Scientist: We have a nanobody against a lipoyl-binding domain-containing protein from Croceicoccus.

The target is MTAVVVPADLWDDGSTAVLGTWLFSDGEQVTEGAIIAEVMRDKASYEIAAPASGTLRTHVAEDDEIALGAAIGTIE

The starting design is QVQLVESGGGLVQAGGSLRLSCAASGFDISKDHNHWYRQAPGKEREWVAAILAKHGHTHYADSVKGRFTISRDNAKNTVYLQMNSLKPEDTAVYYCNVMQKNKGKPPERYWGQGTQVTVSS

In silico complex, binder last:
Amino acid sequence: MTAVVVPADLWDDGSTAVLGTWLFSDGEQVTEGAIIAEVMRDKASYEIAAPASGTLRTHVAEDDEIALGAAIGTIE
Amino acid sequence: QVQLVESGGGLVQAGGSLRLSCAASGFDISKDHNHWYRQAPGKEREWVAAILAKHGHTHYADSVKGRFTISRDNAKNTVYLQMNSLKPEDTAVYYCNVMQKNKGKPPERYWGQGTQVTVSS
């Protein structure tokens, strides 16, 4: 089981972000390196890649506020 | 009935280009996220690119970034993958994929049958 973590260093001012889009749904198979989510701050977006292959479990919904370094899901 | 049909594969020399098409029927392609995958012989299926329904944002695997471009033509209900600067490592069967979201049903992901791309050195 591998955590899907928003990198702590996506931007340098420490502000929070929003989960903008899941590219895959809870329960779907994903492959390592696939872009599985967009994390957004203001009008900028950042890609979140799957850290491993497996079943995606989402822990946050689209539009939820999230902190850098937070776990937003797991790969099982 | 949702159907996806890939076409445009073939044999091409390294450095060449191909454009793959994924013609969709039974749903509106613009309302769902659309993906391309590939699978080389003896390897696991690998995600390649996506185009999102919302905003039309595109995303690419590192191995193809800068060389491949995903796009769609809503009038033709078709997704494309323009593949430039092809390498032998790009040899694979390419599949398109969509997740259909319908009211009152669980979302389902649909796959095409695939189109072979072979890049010779």

Numbering runs sequentially along each chain, with no antibody scheme. How does the design sit?

Colleague: All structures and outcomes here are computed, with binding judged from models of the complex rather than measured. In CDR1, the binder's His35 hydrogen-bonds to the backbone of target Leu23 and rests against target Phe24. Framework Tyr37 and Trp47 also meet that phenylalanine, and Trp47 reaches target Ala34 and Ile35.

In CDR2, Leu52 lies against target Thr21, Leu23 and Glu38. The binder's His57 hydrogen-bonds to target Glu38, and its His59 to Glu38 and Glu47. Framework Lys65 forms a salt bridge with target Glu47. From CDR3, Met99 touches target Ser25, and Arg109 pairs with target Glu28.

Scientist: Call the best design so far the reference, and make each trial's swaps in it. What does His35Ser do?

Colleague: It comes out far behind in the prediction. Histidine bonds to the backbone of target Leu23 while lying against Phe24; with serine, the model finds no reliable placement for the nanobody. Serine can hydrogen-bond too, but is probably too short to do either job here.

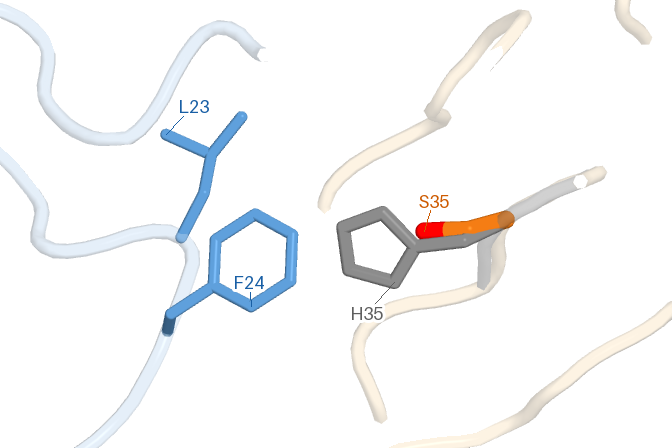
His35Ser, overlaid on the earlier design's pose, by target Leu23 and Phe24, with the old side chain gray, the new one orange and target residues blue. In every panel, a dashed line is a polar contact in that particular model; the text goes by what most predictions agree on, which may be fewer bonds.

Scientist: What about His57Tyr together with Arg109Lys?

Colleague: The calculation strongly disfavors the pair. The reference has His57 bonded to target Glu38 and Arg109 paired with target Glu28, whereas the variant has no trustworthy pose. Tyrosine is longer than histidine and may fit poorly, but either swap could be responsible.

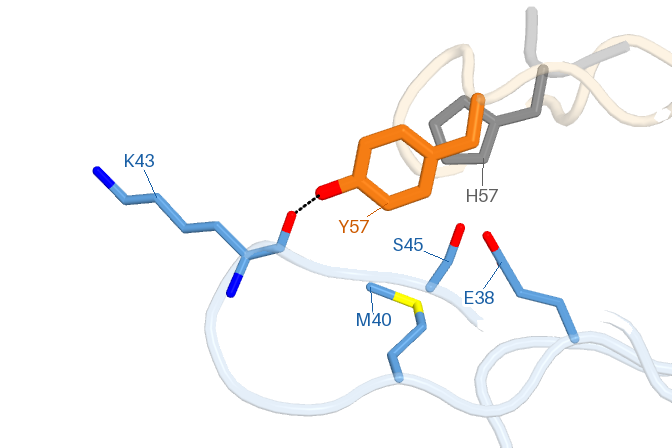
His57Tyr near target Glu38, Met40, Lys43 and Ser45.

Scientist: And Leu52Met, in CDR2?

Colleague: It ranks far worse. Leucine nestles against target Thr21, Leu23 and Glu38, and methionine leaves the docking uncertain. Both are hydrophobic, so shape presumably matters, with the longer, unbranched chain suiting this spot less well.

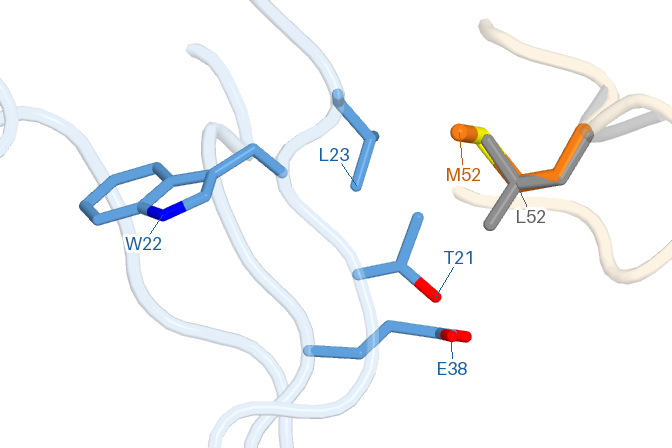
Leu52Met, overlaid on the earlier design's pose, by target Thr21, Trp22, Leu23 and Glu38.

Scientist: How does Arg109Asn fare in CDR3?

Colleague: The modelled interaction gets stronger, and this becomes the reference. The salt bridge to target Glu28 goes, as asparagine only grazes that residue. Elsewhere, the binder's His33 gains a hydrogen bond to the backbone of target Trp22, and its Met99 settles against Glu28. Removing the long arginine may let the neighboring loops seat better.

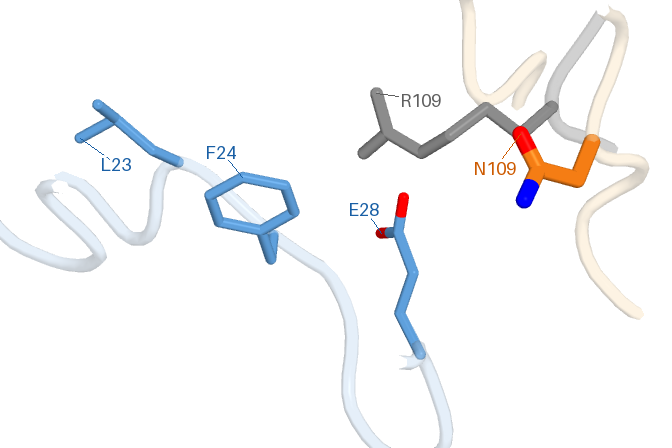
Arg109Asn with target Leu23, Phe24 and Glu28.

Scientist: What happens with Leu52Val and Met99Ala?

Colleague: They come out ahead in the prediction, and both are carried forward. Val52 keeps leucine's contact with target Leu23 but gives up Thr21 and Glu38. Ala99 hardly reaches target Glu28, where methionine was resting. Lost contacts don't explain a gain; smaller side chains might relieve crowding, but neither swap can take the credit alone.

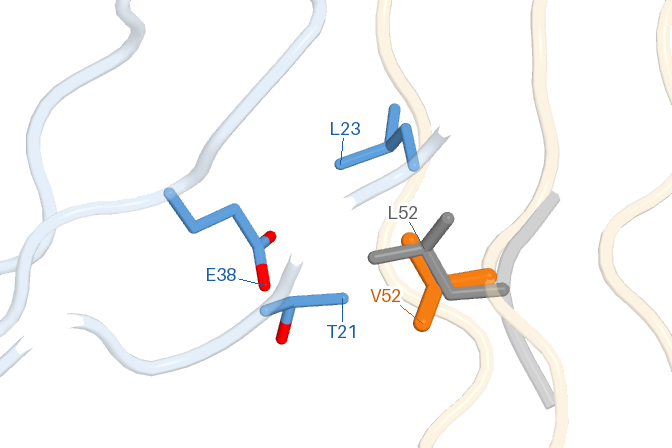
Leu52Val with target Thr21, Leu23 and Glu38.

Scientist: Take Thr58Tyr with Asn109Ser.

Colleague: The ranking is about level, so the reference stays. At binder position 58 in CDR2, threonine and tyrosine alike only skim target Glu47. Ser109 loses asparagine's faint touch on target Glu28. Neither position seems to contribute much directly with these residues.

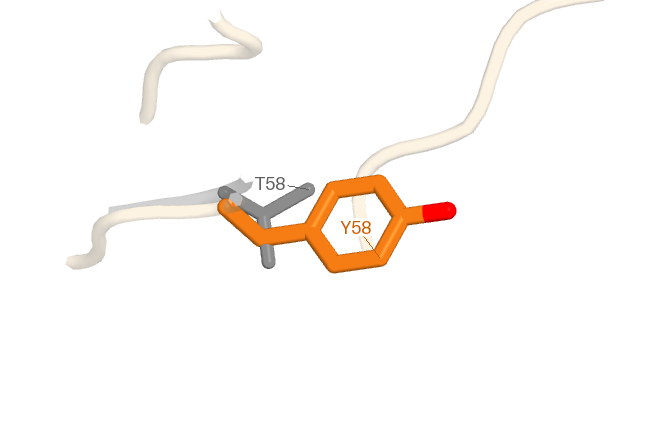
Thr58Tyr, with no target residue close enough to be drawn.

Scientist: And Asn109Lys alone?

Colleague: That is expected to hurt, and Asn109 stays. Lysine lies along target Glu28 and forms a salt bridge with it, and the binder's Val52 picks up target Thr21, so the added contacts don't account for the result. An exposed ion pair may not repay the cost of shedding water and fixing a long, flexible side chain.

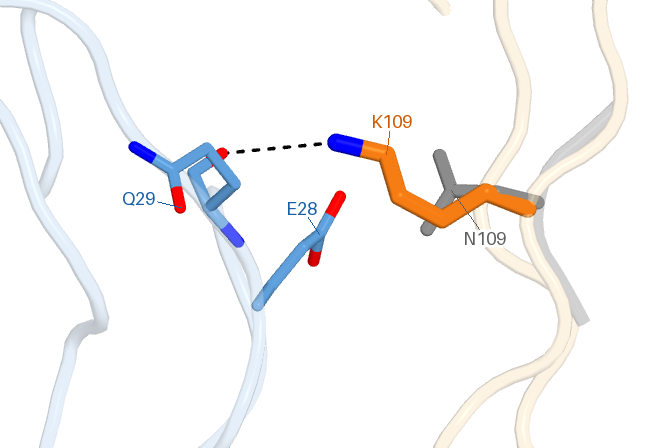
Asn109Lys with target Glu28 and Gln29.

Scientist: What does His35Val do in CDR1?

Colleague: The modelled interaction gets weaker. Histidine bonds to the backbone of target Leu23 and presses against Leu23 and Phe24, while valine makes no lasting contact. Taken with the serine result, this suggests the position needs the ring's reach as well as its polar nitrogen.

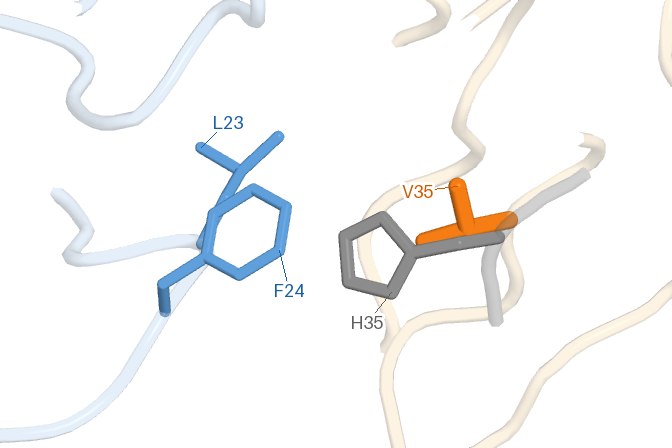
His35Val with target Leu23 and Phe24.

Scientist: Nearby in the same loop, how about His33Phe?

Colleague: It falls far behind in the prediction. Phenylalanine keeps the contact with target Leu23 and adds Thr21, but cannot make histidine's hydrogen bond to the backbone of target Trp22. A nonpolar ring probably leaves that backbone group covered without a partner.

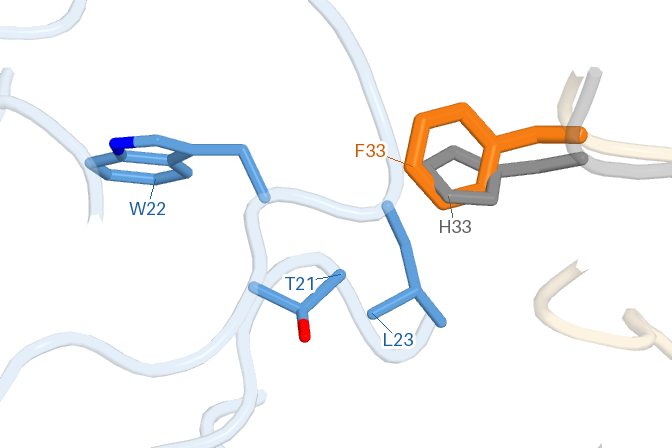
His33Phe with target Thr21, Trp22 and Leu23.

Scientist: What of Val52His plus Ala99Ile?

Colleague: Together they rank far worse. In the reference, Val52 sits on target Leu23 and Ala99 just brushes target Glu28; the variant has no dependable docked arrangement. Both side chains grow, which would fit crowding, though I can't separate their effects.

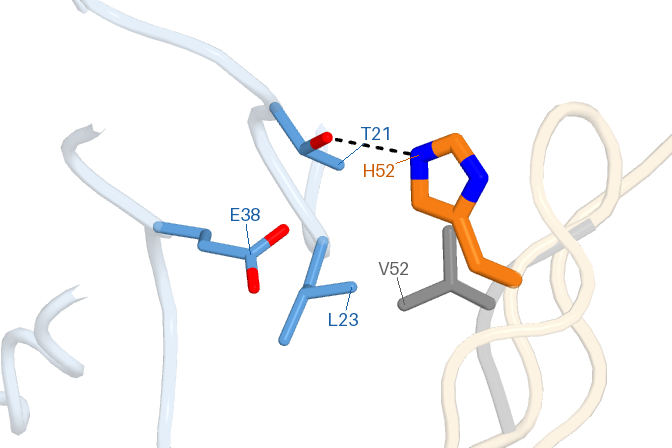
Val52His with target Thr21, Leu23 and Glu38.

Scientist: And His33Tyr with Asn109Gln?

Colleague: This combination is heavily disfavored by the calculation. Tyr33 loses the bond to target Trp22, instead lying against Leu23 and Phe24 and bonding to Ser25 and its backbone. Gln109 reaches target Glu28 and bonds to the backbone of Gln29. The binder's Lys54 also pairs with target Glu62, and its Pro107 meets target Gly27. These gains don't rescue it, perhaps because the Trp22 bond matters more, though glutamine may share the blame.

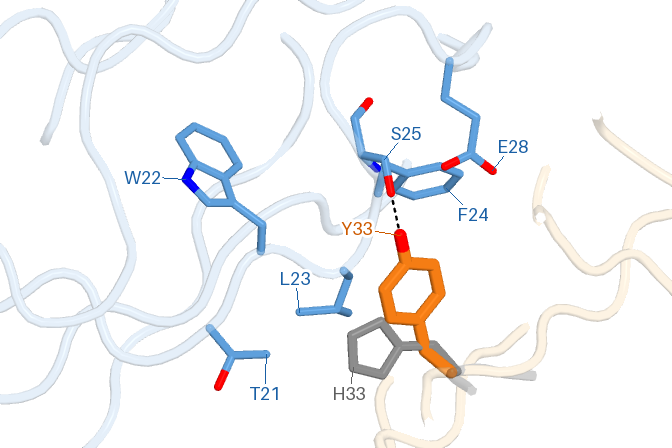
His33Tyr with target residues including Trp22, Leu23, Phe24 and Ser25.

Scientist: How do Lys101Gly and Asn109Arg fare in CDR3?

Colleague: They rank worse. Binder position 101 only grazes target Ser25 before and after, while Arg109 restores the salt bridge to target Glu28. Glycine might loosen the loop, but the outcome also agrees with the single swaps at 109, where asparagine ranks above both arginine and lysine.

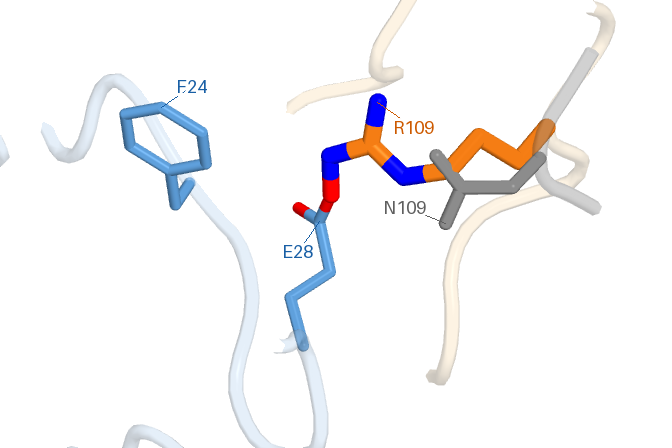
Asn109Arg with target Phe24 and Glu28.

Scientist: What about His33Ser and Pro107Ser?

Colleague: The modelled interaction gets much weaker. Ser33 loses the bond to target Trp22 and scarcely reaches Leu23, and Ser107 largely gives up proline's contact with target Ser25. The binder's Lys101 now bonds to the Trp22 backbone and pairs with target Glu62, and its Val52 meets target Thr21, but its Lys65 loses target Glu47. The interface seems to rearrange without replacing what the rings supply.

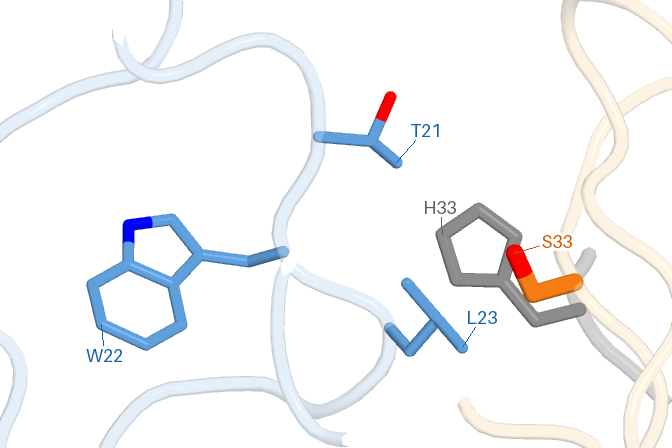
His33Ser with target Thr21, Trp22 and Leu23.

Scientist: And His59Glu with Pro107Asp?

Colleague: These are expected to hurt badly. The binder's His59 lies against target Leu23 and Ile35 and bonds to Glu38 and Glu47, while its Pro107 rests on target Ser25. With the acids in place, no convincing pose emerges. Repulsion is a likely cause, since Glu59 would face glutamates and Asp107 would be near target Asp26 and Glu28.

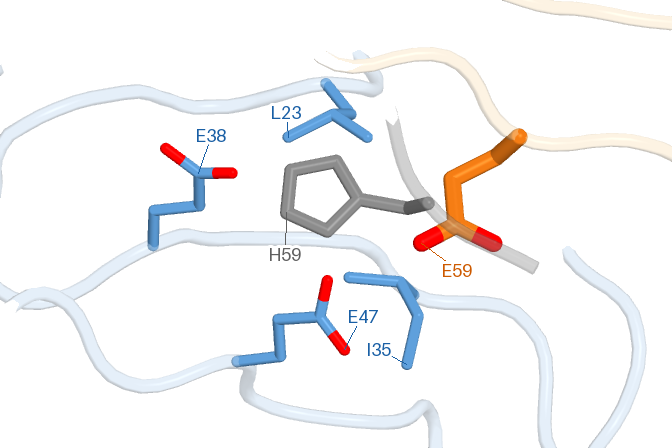
His59Glu with target Leu23, Ile35, Glu38 and Glu47.

Scientist: What does His55Arg in CDR2 do alongside Asn109Ser?

Colleague: The calculation favors the pair, which joins the reference. His55 has a hydrogen bond to target Glu38 by this stage, whereas arginine merely brushes target Met40. Ser109 makes no persistent contact. Elsewhere, the binder's Val52 gains target Thr21 and its Pro107 gains target Gly27. Positive charge may suit this acidic surface even without a salt bridge, but arginine is never tested alone.

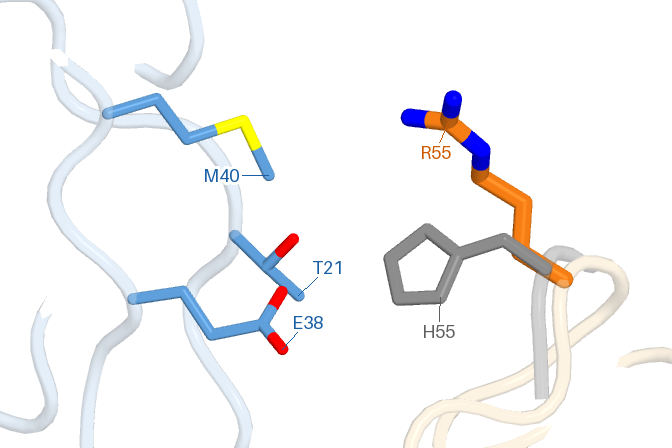
His55Arg with target Thr21, Glu38 and Met40.

Scientist: How about Val52Lys with His59Asp?

Colleague: They come out far behind, with the predicted pose no longer reliable. Lys52 would put a long, charged chain where valine fits against target Thr21 and Leu23. Asp59 would replace histidine's bonds to target Glu38 and Glu47 with a like charge. Either could plausibly disrupt the fit.

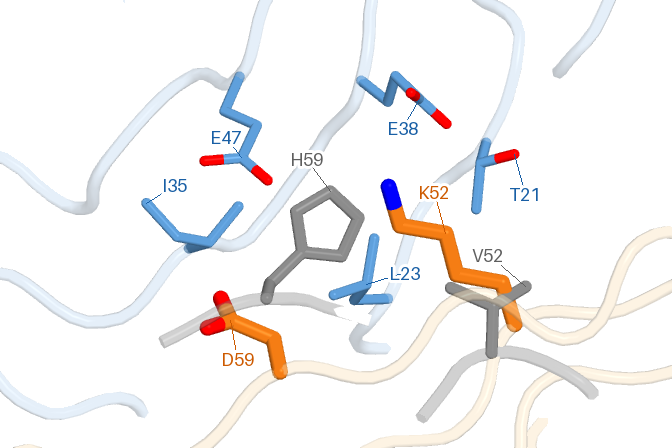
His59Asp and Val52Lys with target Thr21, Leu23, Ile35, Glu38 and Glu47.

Scientist: And Asp32Tyr in CDR1 with Pro107Val?

Colleague: This pair is expected to help, and both swaps are kept. Binder position 32 has no stable target contact with either residue. Val107 keeps proline's contacts with target Gly27 and Glu28 but loses Ser25. The contacts offer no clear explanation; removing a negative charge or changing the CDR3 loop's shape could contribute.

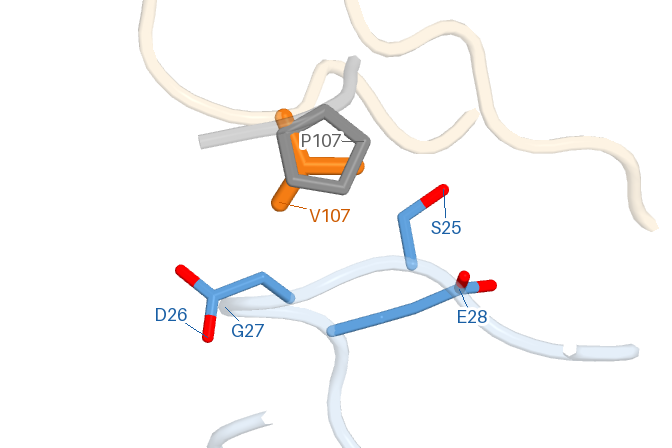
Pro107Val with target Ser25, Asp26, Gly27 and Glu28.

Scientist: What happens with His33Asn and Val107Leu?

Colleague: They rank far worse, so the reference stands. Asn33 bonds to the backbone of target Trp22 and Leu23 but loses the ring's packing against Leu23. Leu107 keeps target Glu28 and loses Gly27. The binder's Trp47 gains target Phe24, and its Lys54 pairs with target Glu62. Hydrogen bonding alone may be insufficient at 33, although leucine could also be the problem.

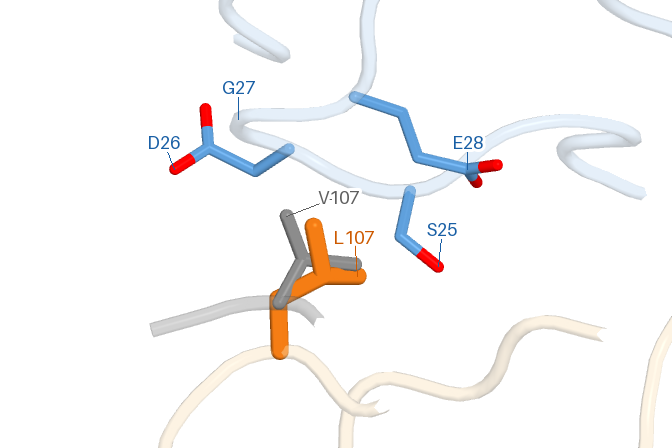
Val107Leu with target Ser25, Asp26, Gly27 and Glu28.

Scientist: Which design is best overall?

Colleague: The one carrying Asp32Tyr, Leu52Val, His55Arg, Met99Ala, Pro107Val and Arg109Ser. It ranks far better than the start and has a confidently predicted interface, though whether it really binds is unknown.

Its sequence is QVQLVESGGGLVQAGGSLRLSCAASGFDISKYHNHWYRQAPGKEREWVAAIVAKRGHTHYADSVKGRFTISRDNAKNTVYLQMNSLKPEDTAVYYCNVAQKNKGKPVESYWGQGTQVTVSS

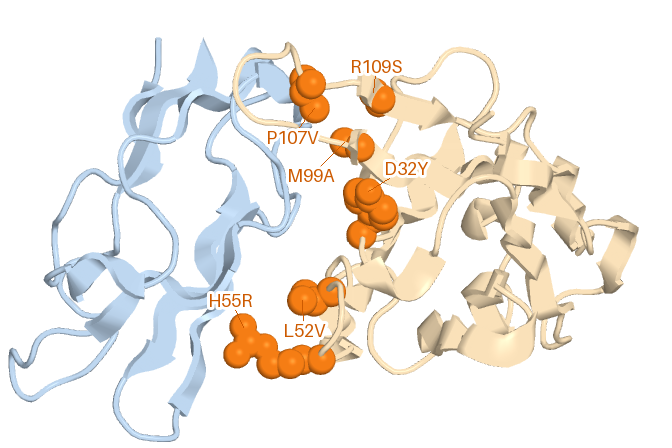
The whole final complex, with the target pale blue, the binder pale orange and side chains that differ from the start shown as orange spheres.

Scientist: So what does this target want from a binder?

Colleague: The predictions favor histidines that combine hydrogen bonding with close packing. The binder's His33 and His35 engage the backbone of target Trp22 and Leu23 while covering Leu23 and Phe24. Its His57 meets target Glu38, and its His59 both Glu38 and Glu47, though the evidence for those positions comes from paired swaps.

Around them, the favored design is compact and hydrophobic: Val52 on target Thr21 and Leu23, Ala99 on target Glu28, and Val107 on target Gly27 and Glu28. Its Trp47 covers target Ala34 and Ile35, and its Lys101 rests on target Ser25. Position 109 does best with a small, neutral residue.

The predictions argue against replacing those four histidines, putting long or bulky side chains at 52, placing acids opposite the target's glutamates, or adding a positive residue at 109 just to make a salt bridge.